Changes to a nanobody modelled against a lactoylglutathione lyase-related lyase

The target was a lactoylglutathione lyase-related lyase from Archaeoglobales.

Target sequence: MGREVEKIDHVVVAVKDAEKAMRFFSELLGIEFDEIGEERNWKFKSYMSPEGLELLVPTSEDSETAKFIEKRGEGLFALSFKVSDAEKIAKKAEEMGIRIIGKIEREGFKEIFLHPKDCFGIQILLTEYKDYHGCTVALAMERKEDKYI

Starting nanobody (VHH), numbered sequentially along the chain: QVQLVESGGGLVQAGGSLRLSCAASRRLVISYAMAWFRQAPGKEREFVAKISWSGDSTTYGDSVKGRFTISRDNAEYLVYLQMDSLKPEDTAVYYCAANDFYGEGNSESDFLYWGQGTQVTVSS

Backbone model:
């Protein structure tokens, strides 16, 4: 029955200070991050690790990331599932009464956000990509041997 | 830290050709749209060309359209700029850049990682 979901893809942690958080996870776990960019509609900067830990830092006080931190503190913000058809699952979610927060879409990558109040307190991300693209968890597992310079 | 390293710059006669290469220190760069910019002495950095991560979409600045071709080899994690019919006006430092994962623009501010540049000099 899980044919539409391949795996948990990555975990998202909301933080106030990306450099401090990256240093913390590097010292504790040996995890290295790459800044992957700034999402200007949802107003965050993202840092991704090969292990599937993503850090988000808000770029505005009115962002969903900033609101989460204000209400809950820094912490686990979202859980991503790799799916074969994010739109199909999103449509099913709406039929179940689950609110869609929004979507990020670019070449070969789509990610649809489900509202945490309708998902047991978890912001679920439906993350769709075919190959080694987008969020880098699957690619990082195959590229562990590539050392950072 | 992602590092981008350009190579292939040099001195060339007007009307000649040159091919620039950009190598990334990390394979994650294959997830980015890549671009070339250039900066002549005393001028602002100018967009030259951009290629999507898949290679299916390319964009060129007006001054180089028809003469320059951007391409990429994702198996080797390389991006190229083939420069044909070179003019003295093409003399500049050429920079390779990676568009951030979410970015779609061609402005300098839409690019996250930058190389240190390679000099191209076109003599008349």
């Amino acid at each position: 029955m899980g044919r539409e979901v391949e795996k948990i893809d990555h975990v998202v942690v909301a933080v106030k200070d990306a450099e401090k958080a990256m240093r913390f996870f590097s010292e504790l776990l040996g995890i290295e991050f790459d800044e992957i960019g700034e999402e200007r509609n949802w107003k965050f900067k993202s840092y991704m690790s090969p292990e599937g830990l993503e850090l988000l830092v808000p770029t505005s006080e009115d962002s969903e990331t900033a609101k989460f931190i204000e209400k809950r503190g820094e912490g686990l913000f979202a859980l991503s599932f790799k799916v074969s058809d994010a739109e199909k699952i999103a449509k099913k979610a709406e039929e179940m009464g689950i609110r869609i927060i929004g979507k990020i879409e670019r070449e070969g990558f789509k990610e649809i956000f489900l509202h945490p109040k309708d998902c047991f307190g978890i912001q679920i991300l439906l993350t769709e990509y075919k190959d080694y693209h987008g969020c880098t968890v699957a690619l990082a597992m195959e590229r562990k041997e590539d050392k950072y310079i | 830290q992602v590092q981008l390293v350009e190579s292939g710059g040099g001195l060339v006669q007007a009307g000649g050709s040159l091919r620039l290469s950009c190598a990334a220190s990390r394979r994650l760069v294959i997830s980015y749209a890549m671009a070339w910019f250039r900066q002549a002495p005393g001028k602002e950095r100018e967009f030259v060309a951009k290629i999507s991560w898949s290679g299916d979409s390319t964009t060129y600045g007006d001054s180089v359209k028809g003469r320059f071709t951007i391409s990429r080899d994702n198996a080797e994690y390389l991006v190229y700029l083939q420069m044909d019919s070179l003019k003295p006006e093409d003399t500049a430092v050429y920079y390779c850049a990676a568009n951030d994962f979410y970015g779609e623009g061609n402005s300098e501010s839409d690019f996250l990682y930058w190389g240190q540049g390679t000099q191209v000099t076109v003599s008349s």

All structures and binding effects described here were computed, and none was measured.

The first mutant, Y32F+G103A, came out ahead of the starting nanobody in the prediction. In CDR1, Y32 had only grazed target E35 and I36, whereas F32 packed against I36, a nonpolar neighbour that may suit a ring without a hydroxyl. CDR3 position 103 made no lasting contact as either residue, but binder E104 gained a hydrogen bond to the backbone of target E107. Either change could have been responsible, and both entered the template, the running best design on which each new mutant was built.

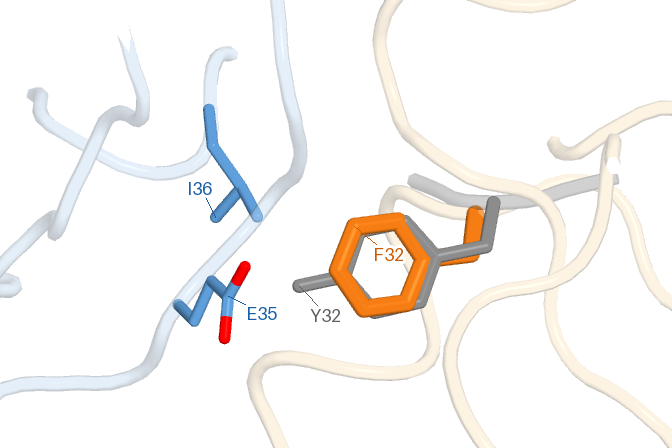
Y32F beside target E35 and I36, with the old side chain in gray, the new one in orange and target residues in blue. The close-ups each come from a single predicted structure, whose polar contacts are dashed; the discussion ignores those that don't recur across predictions.

Y102V fell far behind the template in the prediction. The CDR3 tyrosine had rested against target I36, G37, E38, E39, F44, S46 and I104, and with valine the nanobody could not be placed reliably. A short, branched side chain probably could not cover this broad surface of strands.

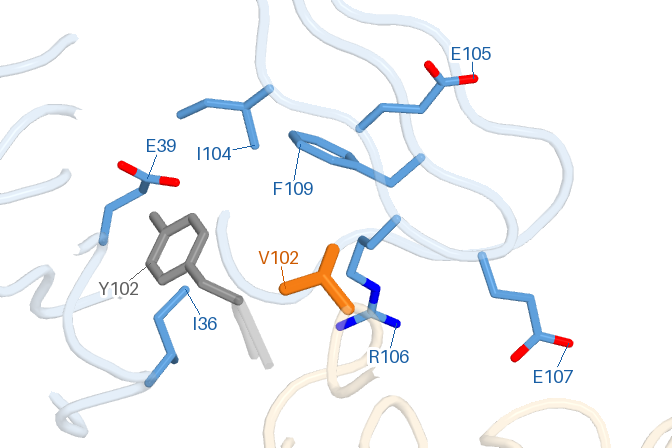
Y102V laid onto the template's pose, near target I36, E39, I104 and R106.

F32Y+F101D also came out far behind, and no dependable pose emerged. Binder F101 had packed against target I36, R106 and F109, while its backbone hydrogen-bonded to I36 and R106. Aspartate would put a charge against largely nonpolar groups, a plausible cost, although the return to tyrosine at binder position 32 may have contributed.

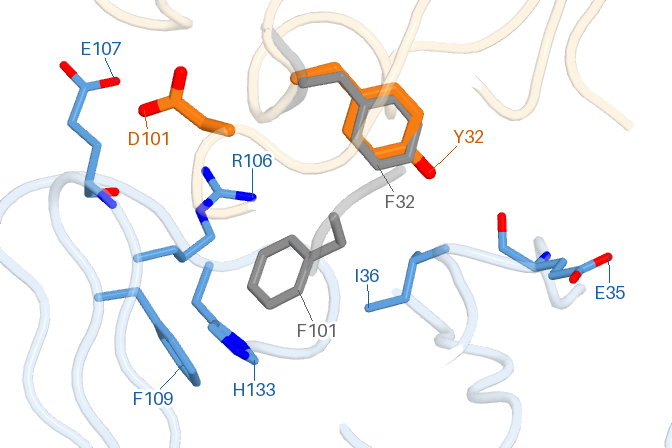
F32Y+F101D laid onto the template's pose, with target E35, I36, R106 and F109.

For F101Y+Y102H, the prediction was far behind the template. No trustworthy pose replaced the packing of the original rings around target I36. Both positions stayed aromatic, so aromaticity alone seemed insufficient, but the added hydroxyl at 101 could not be separated from the smaller, more polar ring at 102.

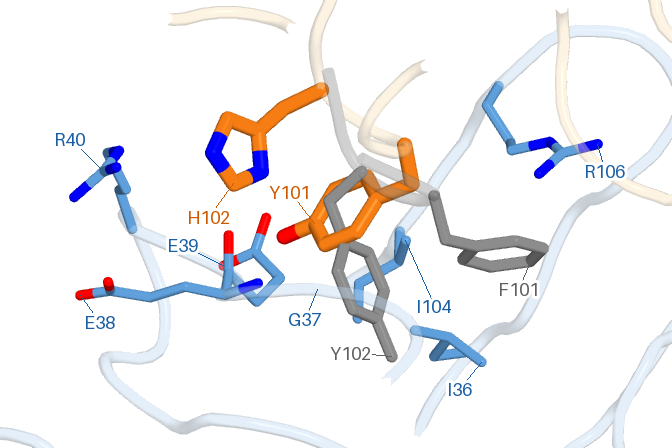
F101Y+Y102H laid onto the template's pose, with target I36 to R40, I104 and R106.

R26Y+Y113V came out behind. Binder R26 had formed a salt bridge with target D34, which the neutral tyrosine only brushed. Binder Y113 had hydrogen-bonded to the backbone of target E35, whereas valine made no persistent contact. The pose shifted, suggesting that one or both polar links had helped position the nanobody.

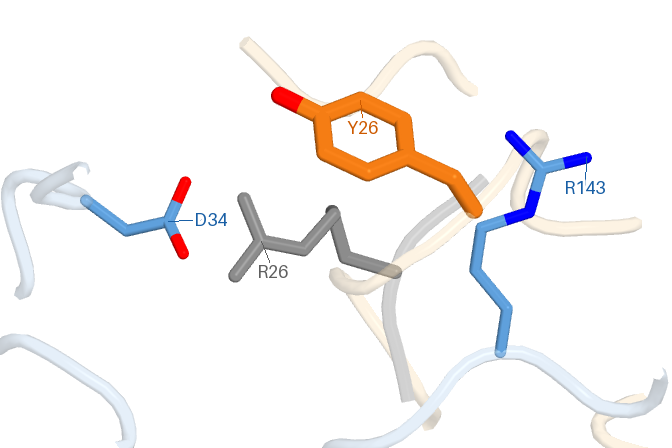
R26Y near target D34 and R143, with the template laid onto the mutant's pose.

The prediction put F32Y+F101W far behind. Binder W101 retained the phenylalanine's contacts and also reached target H133 and C135, while Y32 hydrogen-bonded to the backbone of target E35. However, the pose moved, the contacts around target R106 rearranged, and binder E104 lost its bond to target E107. The larger ring may have displaced its neighbours, though it was not tested alone.

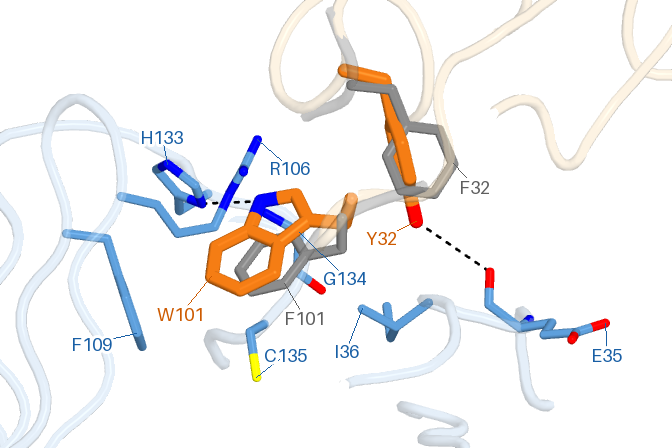
F32Y+F101W among target E35, I36, R106, F109, H133 and C135.

R26L+L112P finished far behind, with no reliable placement on the target. Leucine could not reproduce the salt bridge from binder R26 to target D34. Proline, which restricts the backbone, may have distorted CDR3 where L112 had lain against target E35 and I36.

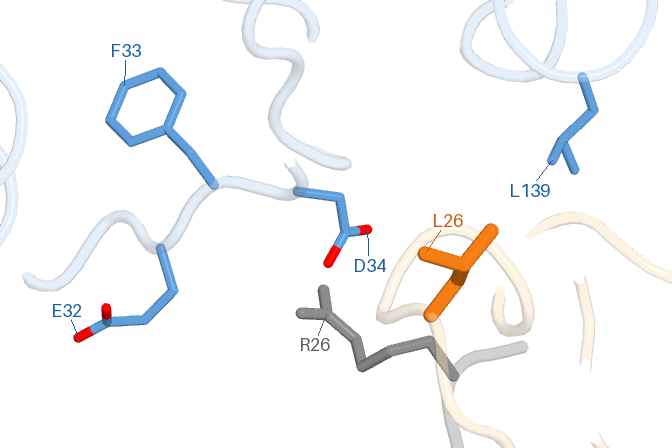
R26L with target E32, F33, D34 and L139.

On its own, L112T came out far behind in the prediction. Leucine had packed against target E35 and I36, but threonine scarcely reached E35. Binder S31 also lost a backbone hydrogen bond to target R106 and gained packing on target V137. The shorter, more polar side chain probably covered the strand at E35 and I36 poorly.

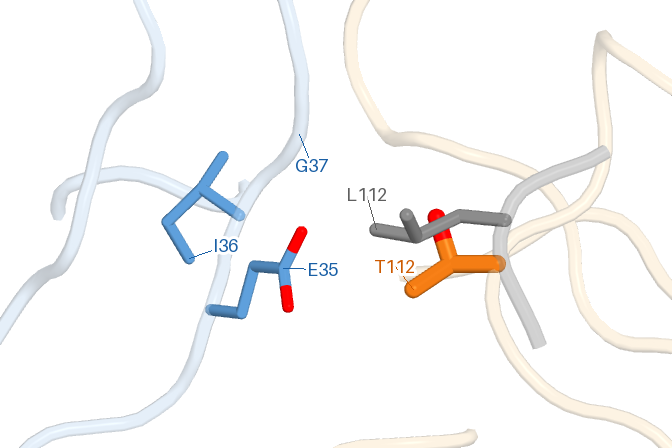
L112T beside target E35, I36 and G37.

W53K moved ahead of the template in the prediction. The CDR2 tryptophan had packed against target D131 and hydrogen-bonded to the backbone of target E107. Lysine kept a bond to that backbone, bonded to E107 through its own backbone, and lay against E107 and H133. Binder S54 gained a backbone bond to E107, and binder R26 a salt bridge with target E142, although some contacts with target R106 and E107 were lost elsewhere. A flexible, positive side chain may have suited this acidic loop, though K53 itself showed no salt bridge. The change was carried forward.

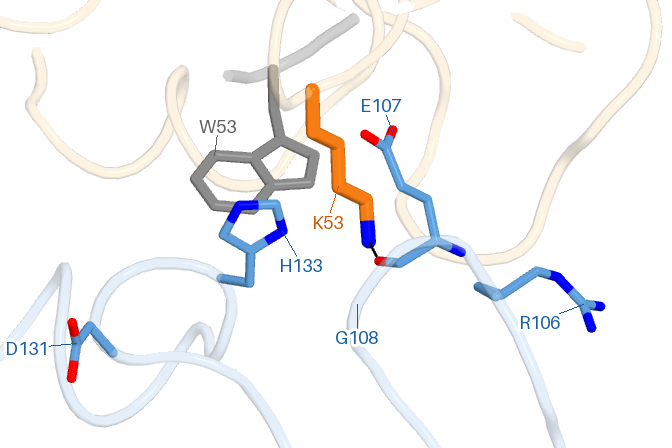
W53K with target R106, E107, D131 and H133.

L28W+D110Y came out behind the new template. Binder L28 had nestled among target D34, I36, C135 and L139, and tryptophan, despite its size, lost C135. Binder Y110 packed against target R40, which aspartate had hardly touched, but it removed a negative charge near that arginine. Either a poorer fit or the lost charge could have mattered.

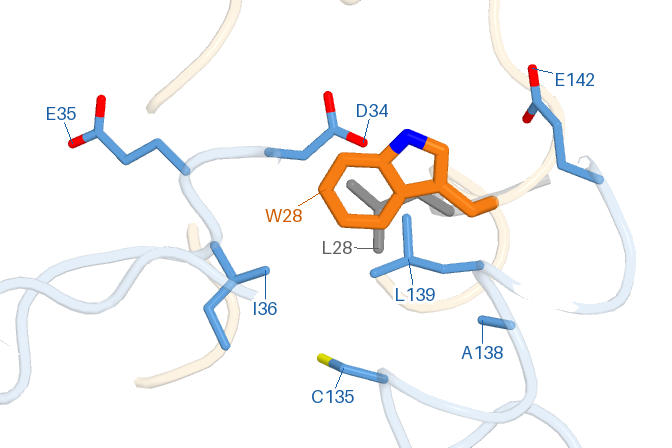
L28W among target D34, I36, C135 and L139.

I30L came out about level with the template. Both side chains packed against target Y132, which apparently accepted either branching pattern. The template kept I30.

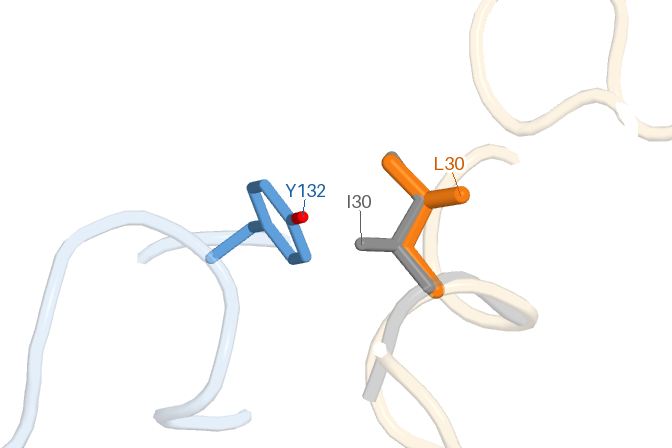
I30L next to target Y132.

With S31H+L112V, the prediction dropped far behind. Histidine replaced the serine's hydrogen bond to the backbone of target Y132 with packing, and valine held target E35 but lost I36. Backbone hydrogen bonds also disappeared between binder R27 and target E142, and from binder K53 and S54 to target E107. Extra bulk at 31, shorter reach at 112, or both may have loosened the fit.

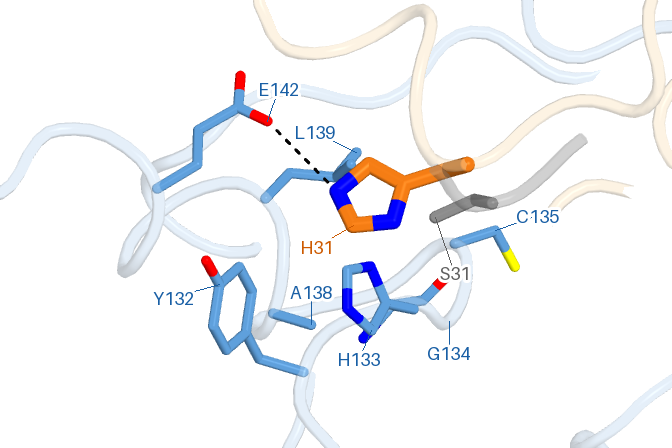
S31H near target Y132, H133, C135 and A138.

Y102L came out far behind and yielded no convincing pose. The template's tyrosine had spanned target I36 to E39, F44, S46 and I104, with a backbone bond to R106. Leucine's greater length did not avoid the outcome seen with valine, suggesting that this site called for a broad, flat ring, and perhaps its hydroxyl.

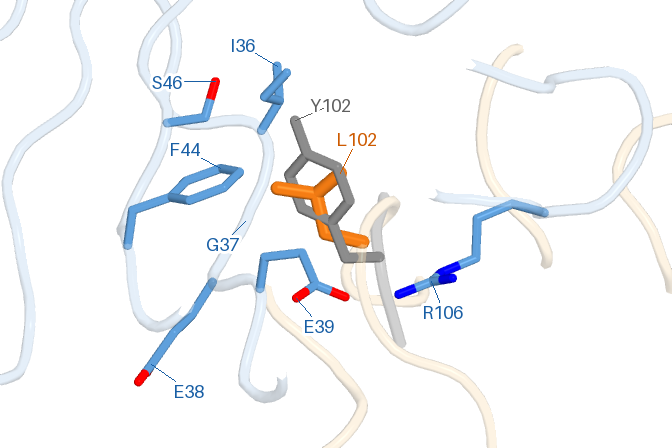
Y102L with target I36 to E39, F44, S46 and R106.

E104D+L112R ended behind the template. Binder E104 had packed against target R106, which the shorter aspartate only skimmed. Binder R112 packed against target E35 and formed a salt bridge with it, but gave up I36. That bridge and a new hydrogen bond from binder Y77 to target E145 apparently did not repay the lost packing.

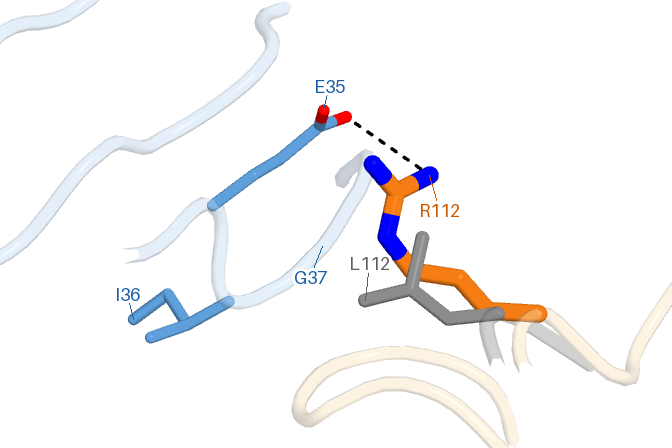
L112R beside target E35, I36 and G37.

N99Q+D100N came out ahead in the prediction. Neither residue at binder position 99 touched the target consistently. N100 preserved the aspartate's packing on target G37 and its hydrogen bond to the E38 backbone, and added packing on E38. Removing a negative charge beside this acidic strand plausibly eased repulsion, although an indirect effect of Q99 could not be excluded. Both changes joined the template.

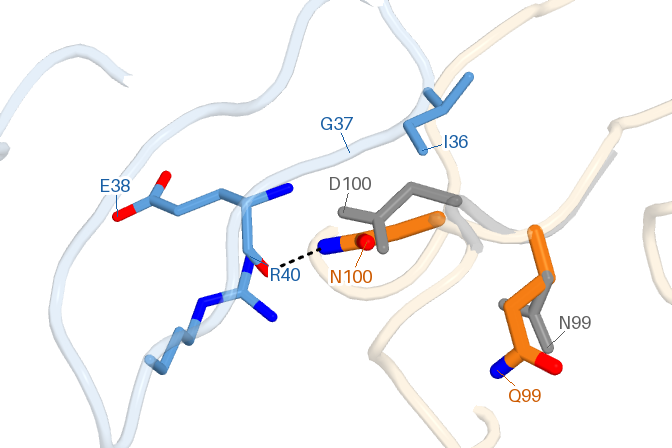
N99Q+D100N with target I36, G37, E38 and R40.

R27E+L112I fell behind this template. Binder R27 had lain along target M141 and E142 and formed a salt bridge with E145. Glutamate packed against target V137 instead, and binder R26 lost its bridge to E142, consistent with repulsion from an acidic helix. Binder L28 also lost target C135, while binder V2 gained contact with target D34. I112 still reached target E35 and I36, making the charge reversal the likelier cause, though it was not isolated.

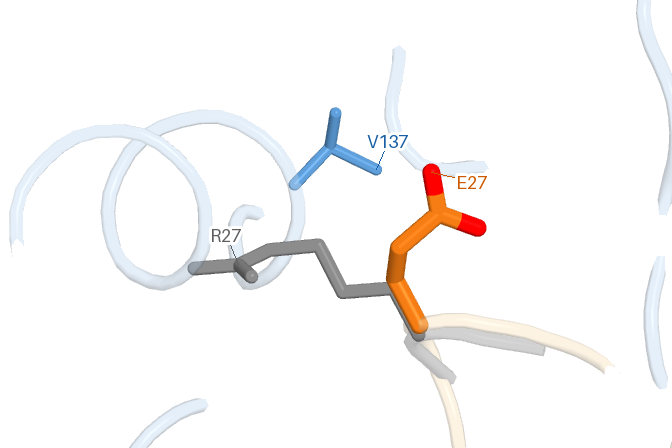
R27E near target V137, with the template laid onto the mutant's pose.

The prediction placed L28Y+L112A far behind. Binder Y28 kept target L139 but left D34, I36 and C135 for E142, and A112 had no stable contact. The pose shifted, separating binder F32 from target I36 and binder R26 from target E142. Both changes removed packing on I36, which may explain the size of the setback.

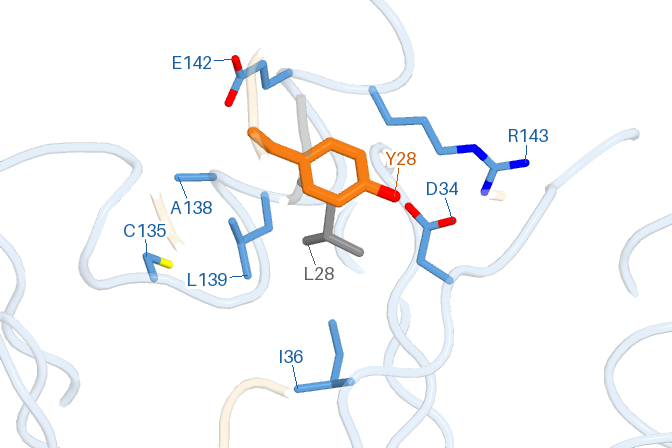
L28Y among target D34, I36, C135, L139 and E142.

The best design overall carried Y32F+W53K+N99Q+D100N+G103A. It came out far ahead of the starting nanobody in the prediction, with a confidently modelled interface.

Final sequence: QVQLVESGGGLVQAGGSLRLSCAASRRLVISFAMAWFRQAPGKEREFVAKISKSGDSTTYGDSVKGRFTISRDNAEYLVYLQMDSLKPEDTAVYYCAAQNFYAEGNSESDFLYWGQGTQVTVSS

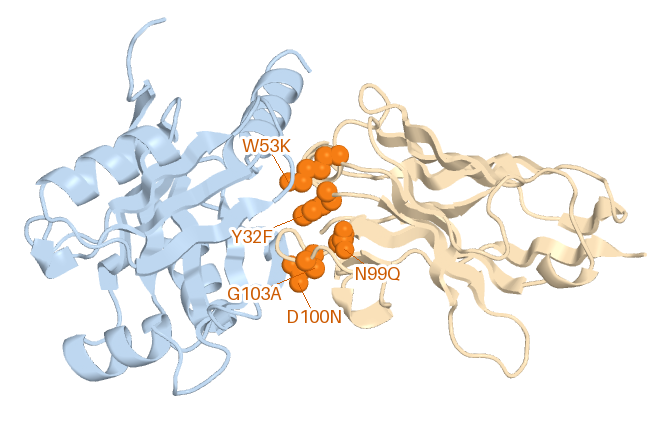
The whole final complex, with the target in pale blue, the nanobody in pale orange and side chains that differ from the start as orange spheres.

Overall, the predictions favored closely fitted nonpolar packing around target I36, supplied by binder L28, F32, F101, Y102 and L112. The clearest evidence, from single changes, supported tyrosine at 102 to span the target strands and leucine at 112 to cover target E35 and I36. Every mutant that replaced either came out behind. Paired changes also pointed to phenylalanine at 101 and leucine at 28, while position 30 accepted isoleucine or leucine.

Around this core, the predictions favored positive or neutral binder side chains facing the target's acidic groups: R26 at D34 and E142, R27 at E145, K53 at E107, and N100 at E38. Binder S31 and Y113 supplied hydrogen bonds to the target backbone, and the acidic binder residues E104 and D110 faced the basic target residues R106 and R40. The predictions argued against aliphatic replacements at 102 and shorter side chains at 112. Less certainly, because the changes came in pairs, they also disfavored bulky rings at 28, a charged or larger residue at 101, and loss of the arginines at 26 and 27.